# Fitting a nanobody to the strands and tail of a SiaC family protein

A binder at this site faced a mixed surface. Aromatic and aliphatic side chains on the target's strands lay among charged and polar ones, and the chain ended in an alanine tail that offered little beyond methyl groups and backbone. The chemical problem was to cover the nonpolar parts without leaving the polar groups short of partners.

The target was a SiaC family regulatory phosphoprotein domain-containing protein from Microscilla, possibly just one domain of it, and the binder was a 120-residue nanobody. All structures and binding outcomes here are computational predictions, not experimental measurements.

Target sequence: MDSLIIKSGKDTPFVCFDTNNNIFEISGESYSVLPNEFYEPVLQWLRNYLSTNRLPITLNIQFSYFNTSTYSPLCELLTTLERYQSNIGEEVTVNWFASQDDNEMINDAHFLKSSFCNLCFKVLPIQAAA

Starting nanobody: EVQLAESGGGLVEPGGSLRLSCAASGRTSGIAIMGWGRQAPGKQRELVATIFMFGGTNYVDSVKGRFTISRDNAKNTVYLQMNSLKPEDTAVYYCNAQTISLRDTVEQSWGQGTQVTVSS

Residues are numbered sequentially along each chain, without an antibody numbering scheme. Every mutation was in the nanobody, and each design was compared with the parent sequence, meaning the best one found up to that point.

## CDR2, from the alanine tail to the strands

The first design combined T50Q and F52N in CDR2. Thr50 had rested against the target's Ala128 and hydrogen-bonded to the backbone of Ala129, while Phe52 lay on the target's Gln62 and Ile126. The modelled interface deteriorated. Gln50 bonded to the target backbone at Gln127 and Ala129, and Asn52 to the target's Glu25. These bonds may not have repaid the loss of the aromatic ring, since polar groups must shed water before they can pair.

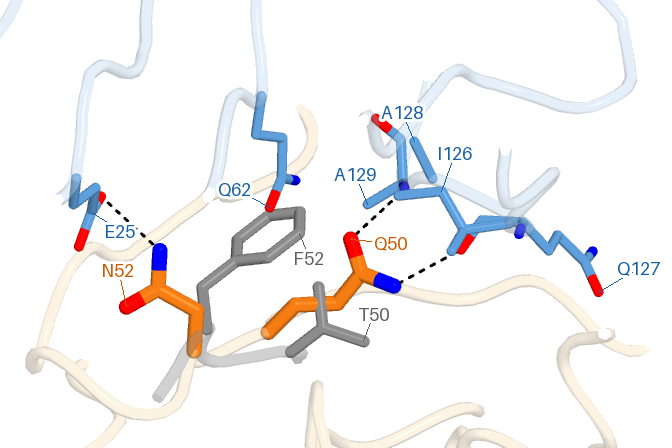
T50Q and F52N near the target's Glu25, Gln62 and Ile126 to Ala129, with old side chains in gray, new ones in orange and target residues in blue. Each close-up shows one of several predicted models, with close polar atoms joined by dashes; only those that persist from model to model count as bonds in the text.

The second design carried A32V, F54D and Y59L. Ala32, in CDR1, had touched the target's Phe97, Phe54 had leaned on its Ile23, and Tyr59 had only grazed its tail. Together the mutations were predicted to diminish binding. Val32 kept no steady contact, Leu59 remained peripheral, and Asp54 brought a negative charge close to the target's Glu25. Repulsion between the carboxylates was a plausible cause, though it was not tested separately.

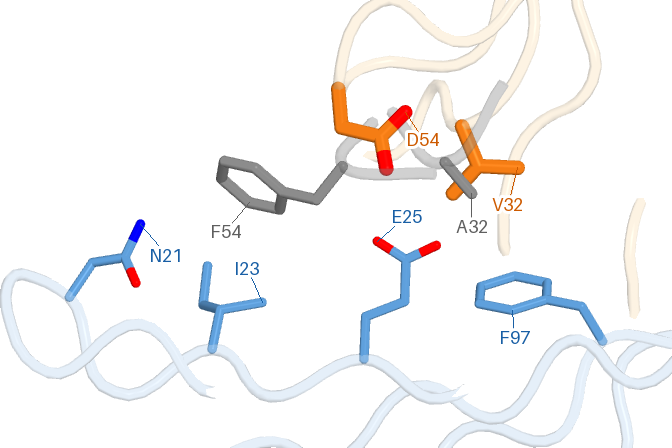
F54D and A32V, with the target's Asn21, Ile23, Glu25 and Phe97.

The third design tested T50I alone, replacing the threonine that met the target's Ala128 and the backbone of Ala129. Predicted affinity increased, and this became the parent sequence. Ile50 only brushed the target from Ile126 to Ala129, but nanobody residues nearby gained contacts: the Gly56 backbone bonded to the target's Glu25, Asn58 bonded to the backbone of its Ala129, and Val60 settled against that alanine. The benefit may therefore have come from how the surrounding loop sat.

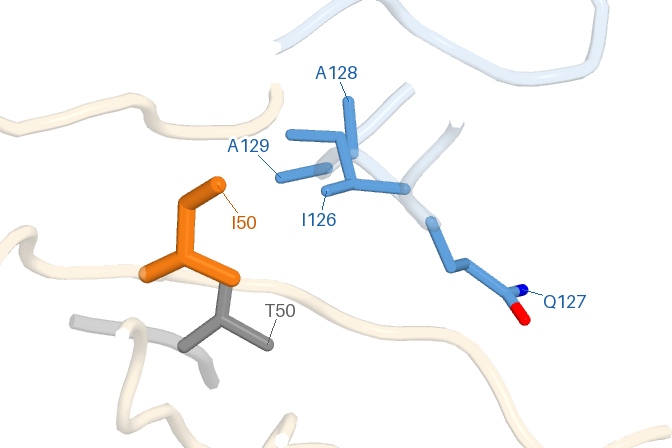
T50I beside the target's Ile126, Gln127, Ala128 and Ala129.

## The strand surface shared by CDR2 and CDR3

The fourth design paired F52S with V106I in CDR3. In the parent, Phe52 covered the target's Gln62, Phe97 and Ile126, and Val106 touched Ile126. The pair was expected to reduce affinity. Ile106 extended to the target's Leu124, but Ser52 made only glancing contact with its Gln62. The nanobody's Phe54 shifted from the target's Ile23 toward Ser27 and Asn60, and Gly56 lost its bond to Glu25. Removing the ring at 52 seemed to have unsettled this version of CDR2.

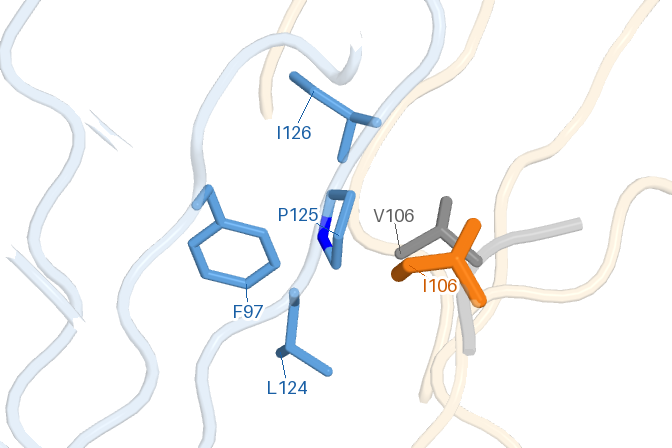
V106I with the target's Phe97, Leu124, Pro125 and Ile126.

In the fifth design, V106I came with L102E. Leu102 had no steady partner, and Val106 again started on the target's Ile126. Predicted affinity was essentially unchanged, so the parent stayed. Glu102 found no partner either, while Ile106 touched the target's Leu124 and Ile126. Because the isoleucine was tolerated here, F52S looked the likelier source of the preceding loss.

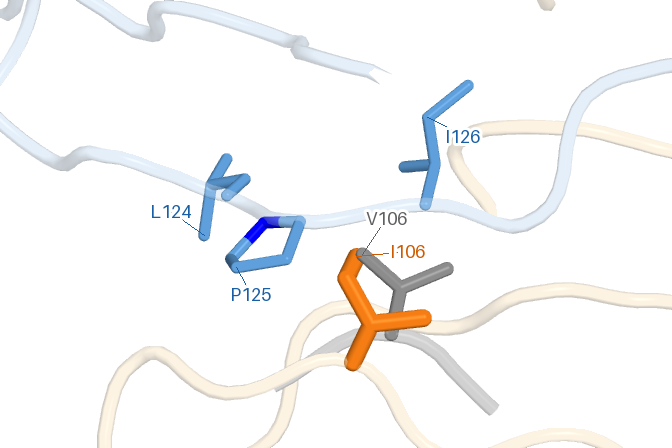
V106I alongside the target's Leu124, Pro125 and Ile126.

The sixth design introduced N58H and D104W. Asn58 had bonded to the backbone of the target's Ala129, and Asp104 had formed a salt bridge with its Lys122. The modelled interface deteriorated sharply. No reliable binding arrangement emerged, so the new contacts could not be read. Tryptophan could not replace the charge pair and histidine may have disturbed the tail, but their shares of the damage were unknown.

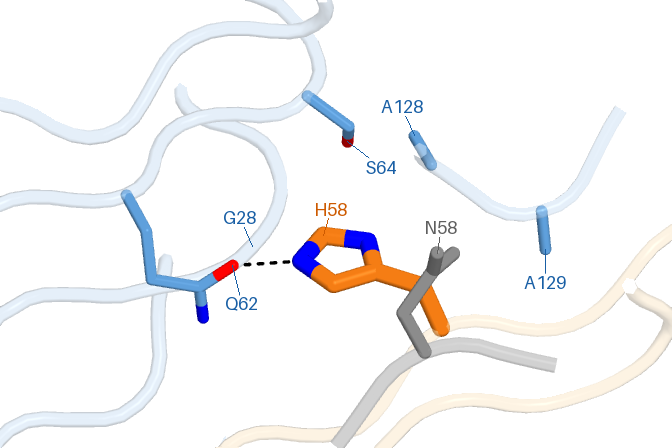
N58H with the target's Gly28, Gln62, Ser64, Ala128 and Ala129.

The seventh design joined F52S to F54P. Phe52 had covered the target's Gln62, Phe97 and Ile126, while Phe54 lay across its Cys16, Ile23 and Glu25 and bonded to Glu25 through the backbone. This combination was predicted to boost binding and became the parent sequence. Ser52 now hydrogen-bonded to the target's Glu25, and Pro54 sat against Cys16 and Glu25. The same serine had lacked that bond when Phe54 was present, which suggested that the compact proline let the loop bring the hydroxyl to the carboxylate.

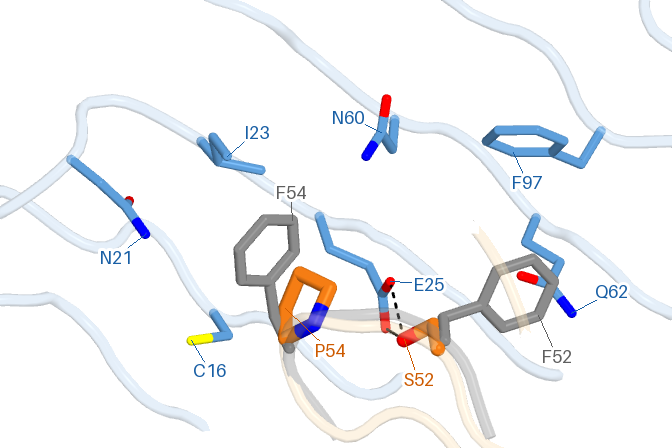
F54P and F52S among the target's Cys16, Ile23, Glu25, Gln62 and Phe97.

S52I and N58F made up the eighth design. Both replaced hydrogen-bonding residues, Ser52 having paired with the target's Glu25 and Asn58 with the backbone of its Ala129. Predicted affinity decreased. Ile52 met the target's Phe97, and Phe58 met its Ser27, Gly28 and Gln62. New hydrogen bonds appeared elsewhere, including one from the nanobody's Gly55 backbone to Glu25, but the gains apparently did not offset the two polar side chains given up.

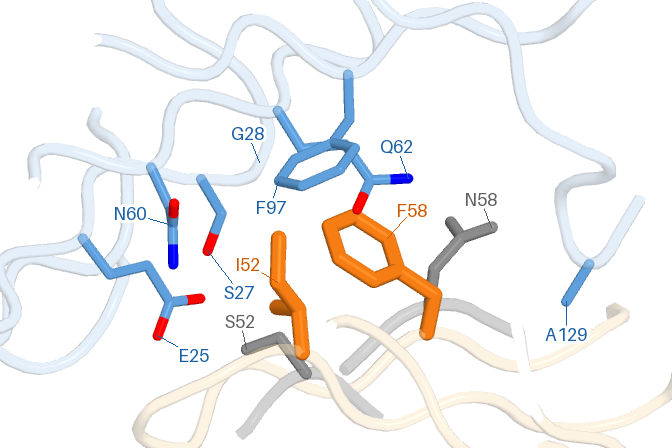
S52I and N58F with the target's Glu25, Ser27, Gly28, Gln62, Phe97 and Ala129.

## CDR3 and the patch around Phe97

The ninth design applied L102E and V106I to the parent containing Ser52 and Pro54. Leu102 still had no steady contact, and Val106 now touched the target's Leu124 and Ile126. The modelled interface improved, and both mutations were carried forward. Ile106 reached the target's Phe97 as well, the nanobody's Gln108 gained a hydrogen bond to the target's Gln127, and Glu102 stayed unengaged. Fuller coverage of the nonpolar patch was a likely reason, though neither mutation was tested alone. A pair that had been neutral earlier thus helped once CDR2 had changed.

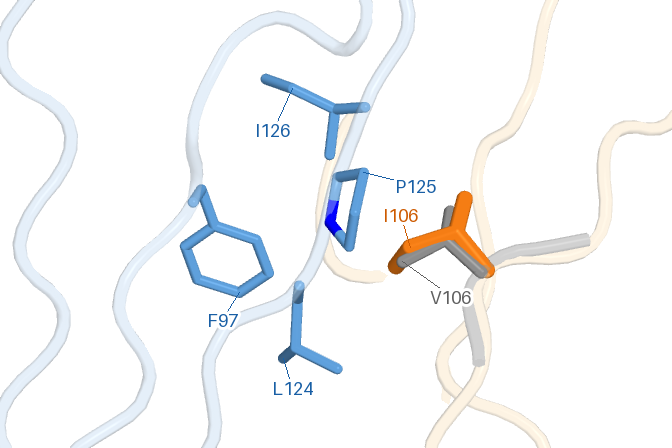
V106I at the target's Phe97, Leu124, Pro125 and Ile126.

The tenth design altered two neighbours on this patch with I100F and I106L. Both isoleucines had touched the target's Phe97 and Leu124, and Ile106 also touched Ile126. The changes were expected to reduce affinity greatly, and the model could no longer place the nanobody with confidence. Both replacements were hydrophobic, so shape probably mattered: phenylalanine is bulkier than isoleucine, and leucine branches farther from the backbone.

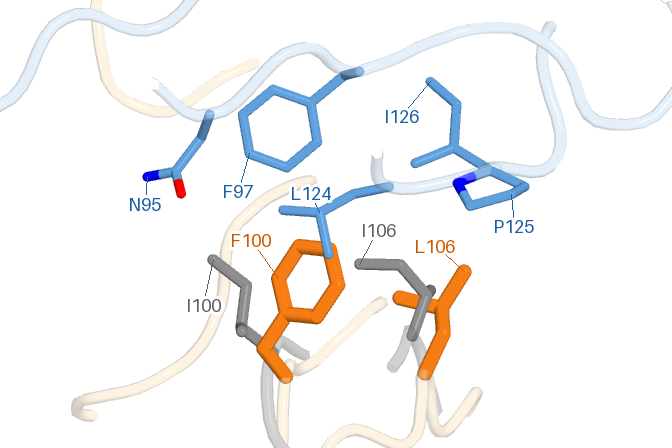
I106L and I100F laid onto the parent's pose, with the target's Asn95, Phe97, Leu124, Pro125 and Ile126.

The eleventh design brought together P54V, T99R and Q108I. Pro54 had rested on the target's Cys16 and Glu25, Thr99 had no steady partner, and Gln108 had bonded to the target's Gln127. Predicted affinity increased, making this the parent sequence. Val54 kept the proline's partners, Arg99 made no lasting contact, and Ile108 lay against Gln127. The hydrogen bond from 108 was gone, as was the one from the nanobody's Gly56 to the target's Glu25. The contacts did not clearly explain the gain or single out a mutation.

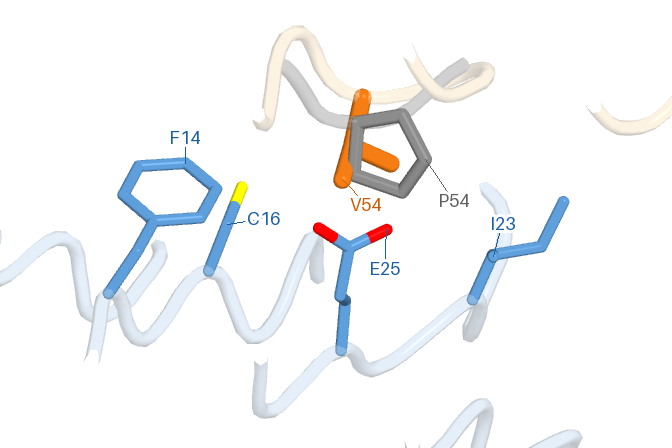
P54V with the target's Phe14, Cys16, Ile23 and Glu25.

The twelfth design carried Y59F and I106K. Tyr59 had merely skimmed the target's Ala129, whereas Ile106 spanned its Phe97, Leu124 and Ile126. Binding was predicted to diminish severely, and no trustworthy model of the complex resulted. Lysine was the stronger suspect, because burying a charge against nonpolar side chains is costly, but Y59F could not be ruled out.

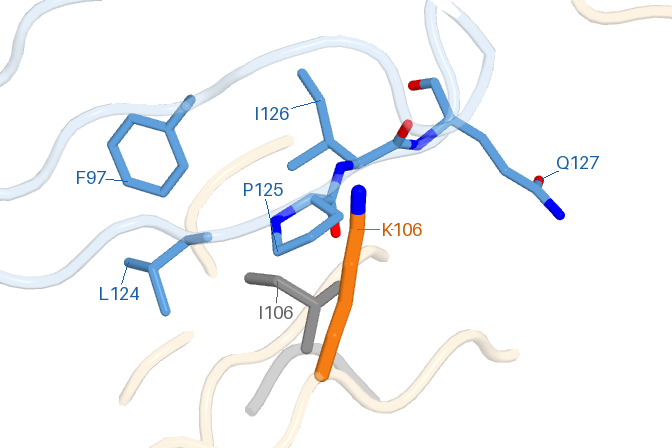
I106K laid onto the parent's pose, with the target's Phe97 and Leu124 to Gln127.

## The CDR2 tip near Cys16

The thirteenth design combined V54F and I100V. Val54 had touched the target's Cys16 and Glu25, and Ile100 its Phe97 and Leu124. The modelled interface deteriorated markedly. Yet Phe54 added contacts with the target's Asp18 and Ile23, and Val100 kept both of its partners, so the contacts alone did not account for the drop. The ring may have fitted this loop poorly, or the shorter valine may have filled the patch less well.

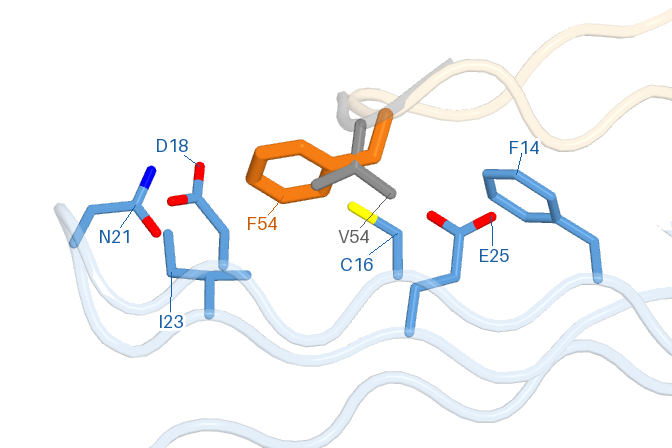
V54F with the target's Phe14, Cys16, Asp18, Asn21, Ile23 and Glu25.

The fourteenth design made the single mutation G55A, at a glycine that scarcely reached the target's Phe14. Expected affinity held about level, and the parent was retained. Ala55 was just as marginal, so its methyl group probably had little to gain or disturb.

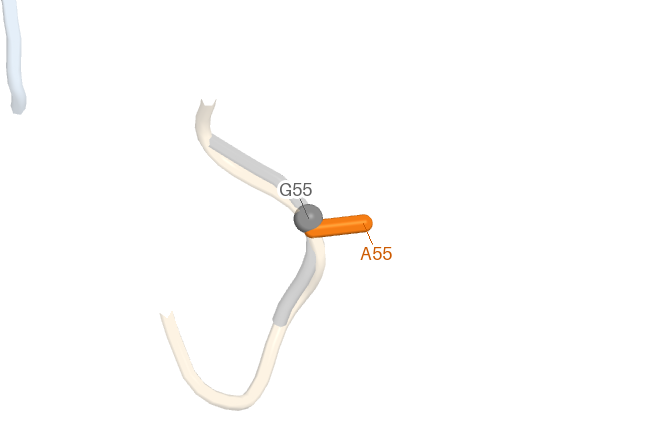
G55A, with no target residue close enough to be drawn.

The fifteenth design tested V54L, enlarging the side chain that sat on the target's Cys16 and Glu25. Predicted affinity showed no clear change, and valine stayed. Leu54 additionally touched the target's Ile23 and Phe24, and the nanobody's Ile50 met the target's Ala128. The position evidently had room for leucine, but wider contact brought no predicted advantage.

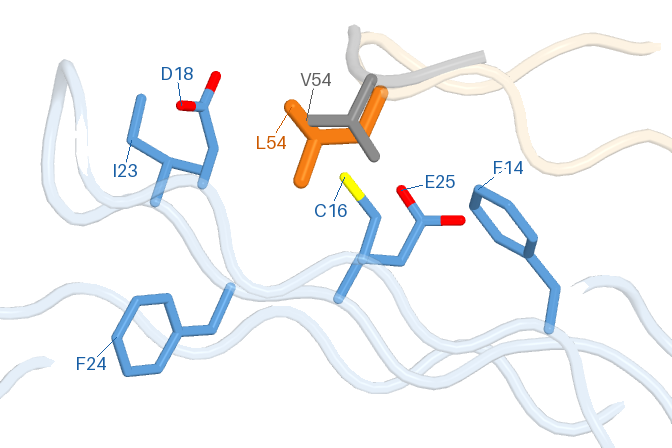
V54L with the target's Phe14, Cys16, Asp18, Ile23, Phe24 and Glu25.

## The whole interface

The eleventh design was the best overall. It differed from the start by T50I, F52S, F54V, T99R, L102E, V106I and Q108I. Its predicted affinity was far higher than that of the starting nanobody, and its interface was modelled with confidence.

Final nanobody: EVQLAESGGGLVEPGGSLRLSCAASGRTSGIAIMGWGRQAPGKQRELVAIISMVGGTNYVDSVKGRFTISRDNAKNTVYLQMNSLKPEDTAVYYCNAQRISERDTIEISWGQGTQVTVSS

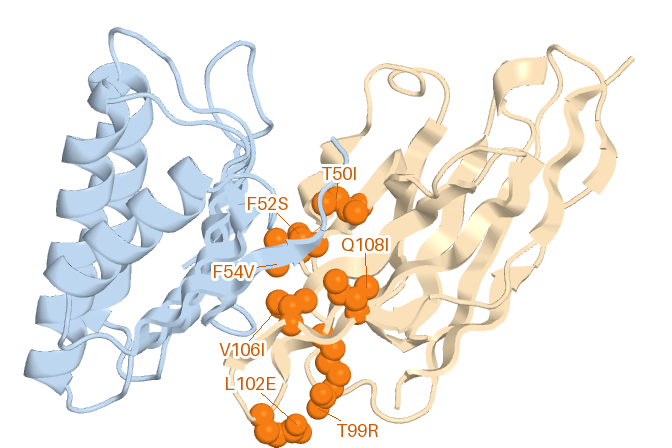
The final complex, with the target in pale blue, the nanobody in pale orange and the side chains that differ from the start as orange spheres.

The predictions favored well-fitted aliphatic side chains over the target's Phe97, Leu124 and Ile126. Isoleucines at nanobody positions 100 and 106 covered this patch, flanked by Ala32 and Ile33. Beside it, the favored design kept the nanobody's Asp104 paired with the target's Lys122.

In CDR2, the predictions favored Ser52 as a hydrogen-bond donor to the target's Glu25, together with a nonaromatic, nonpolar residue at 54 against its Cys16. Valine and leucine served about equally there. Toward the tail, the nanobody's Gln98 bonded to the backbone of the target's Gln127 and Ile108 lay against that residue, while Leu47 and Val60 met the alanines. Isoleucine was preferred to threonine at 50 despite little direct contact.

The designs to avoid, by these predictions, included those that put an acid at 54, a charge or a differently shaped side chain on the nonpolar patch, an aromatic ring at 58, or tryptophan in place of Asp104. Each of these changes came with another mutation, so the individual warnings remained inferences. The predictions also favored judging a mutation together with its neighbours, since the same change fared differently as the surrounding sequence changed.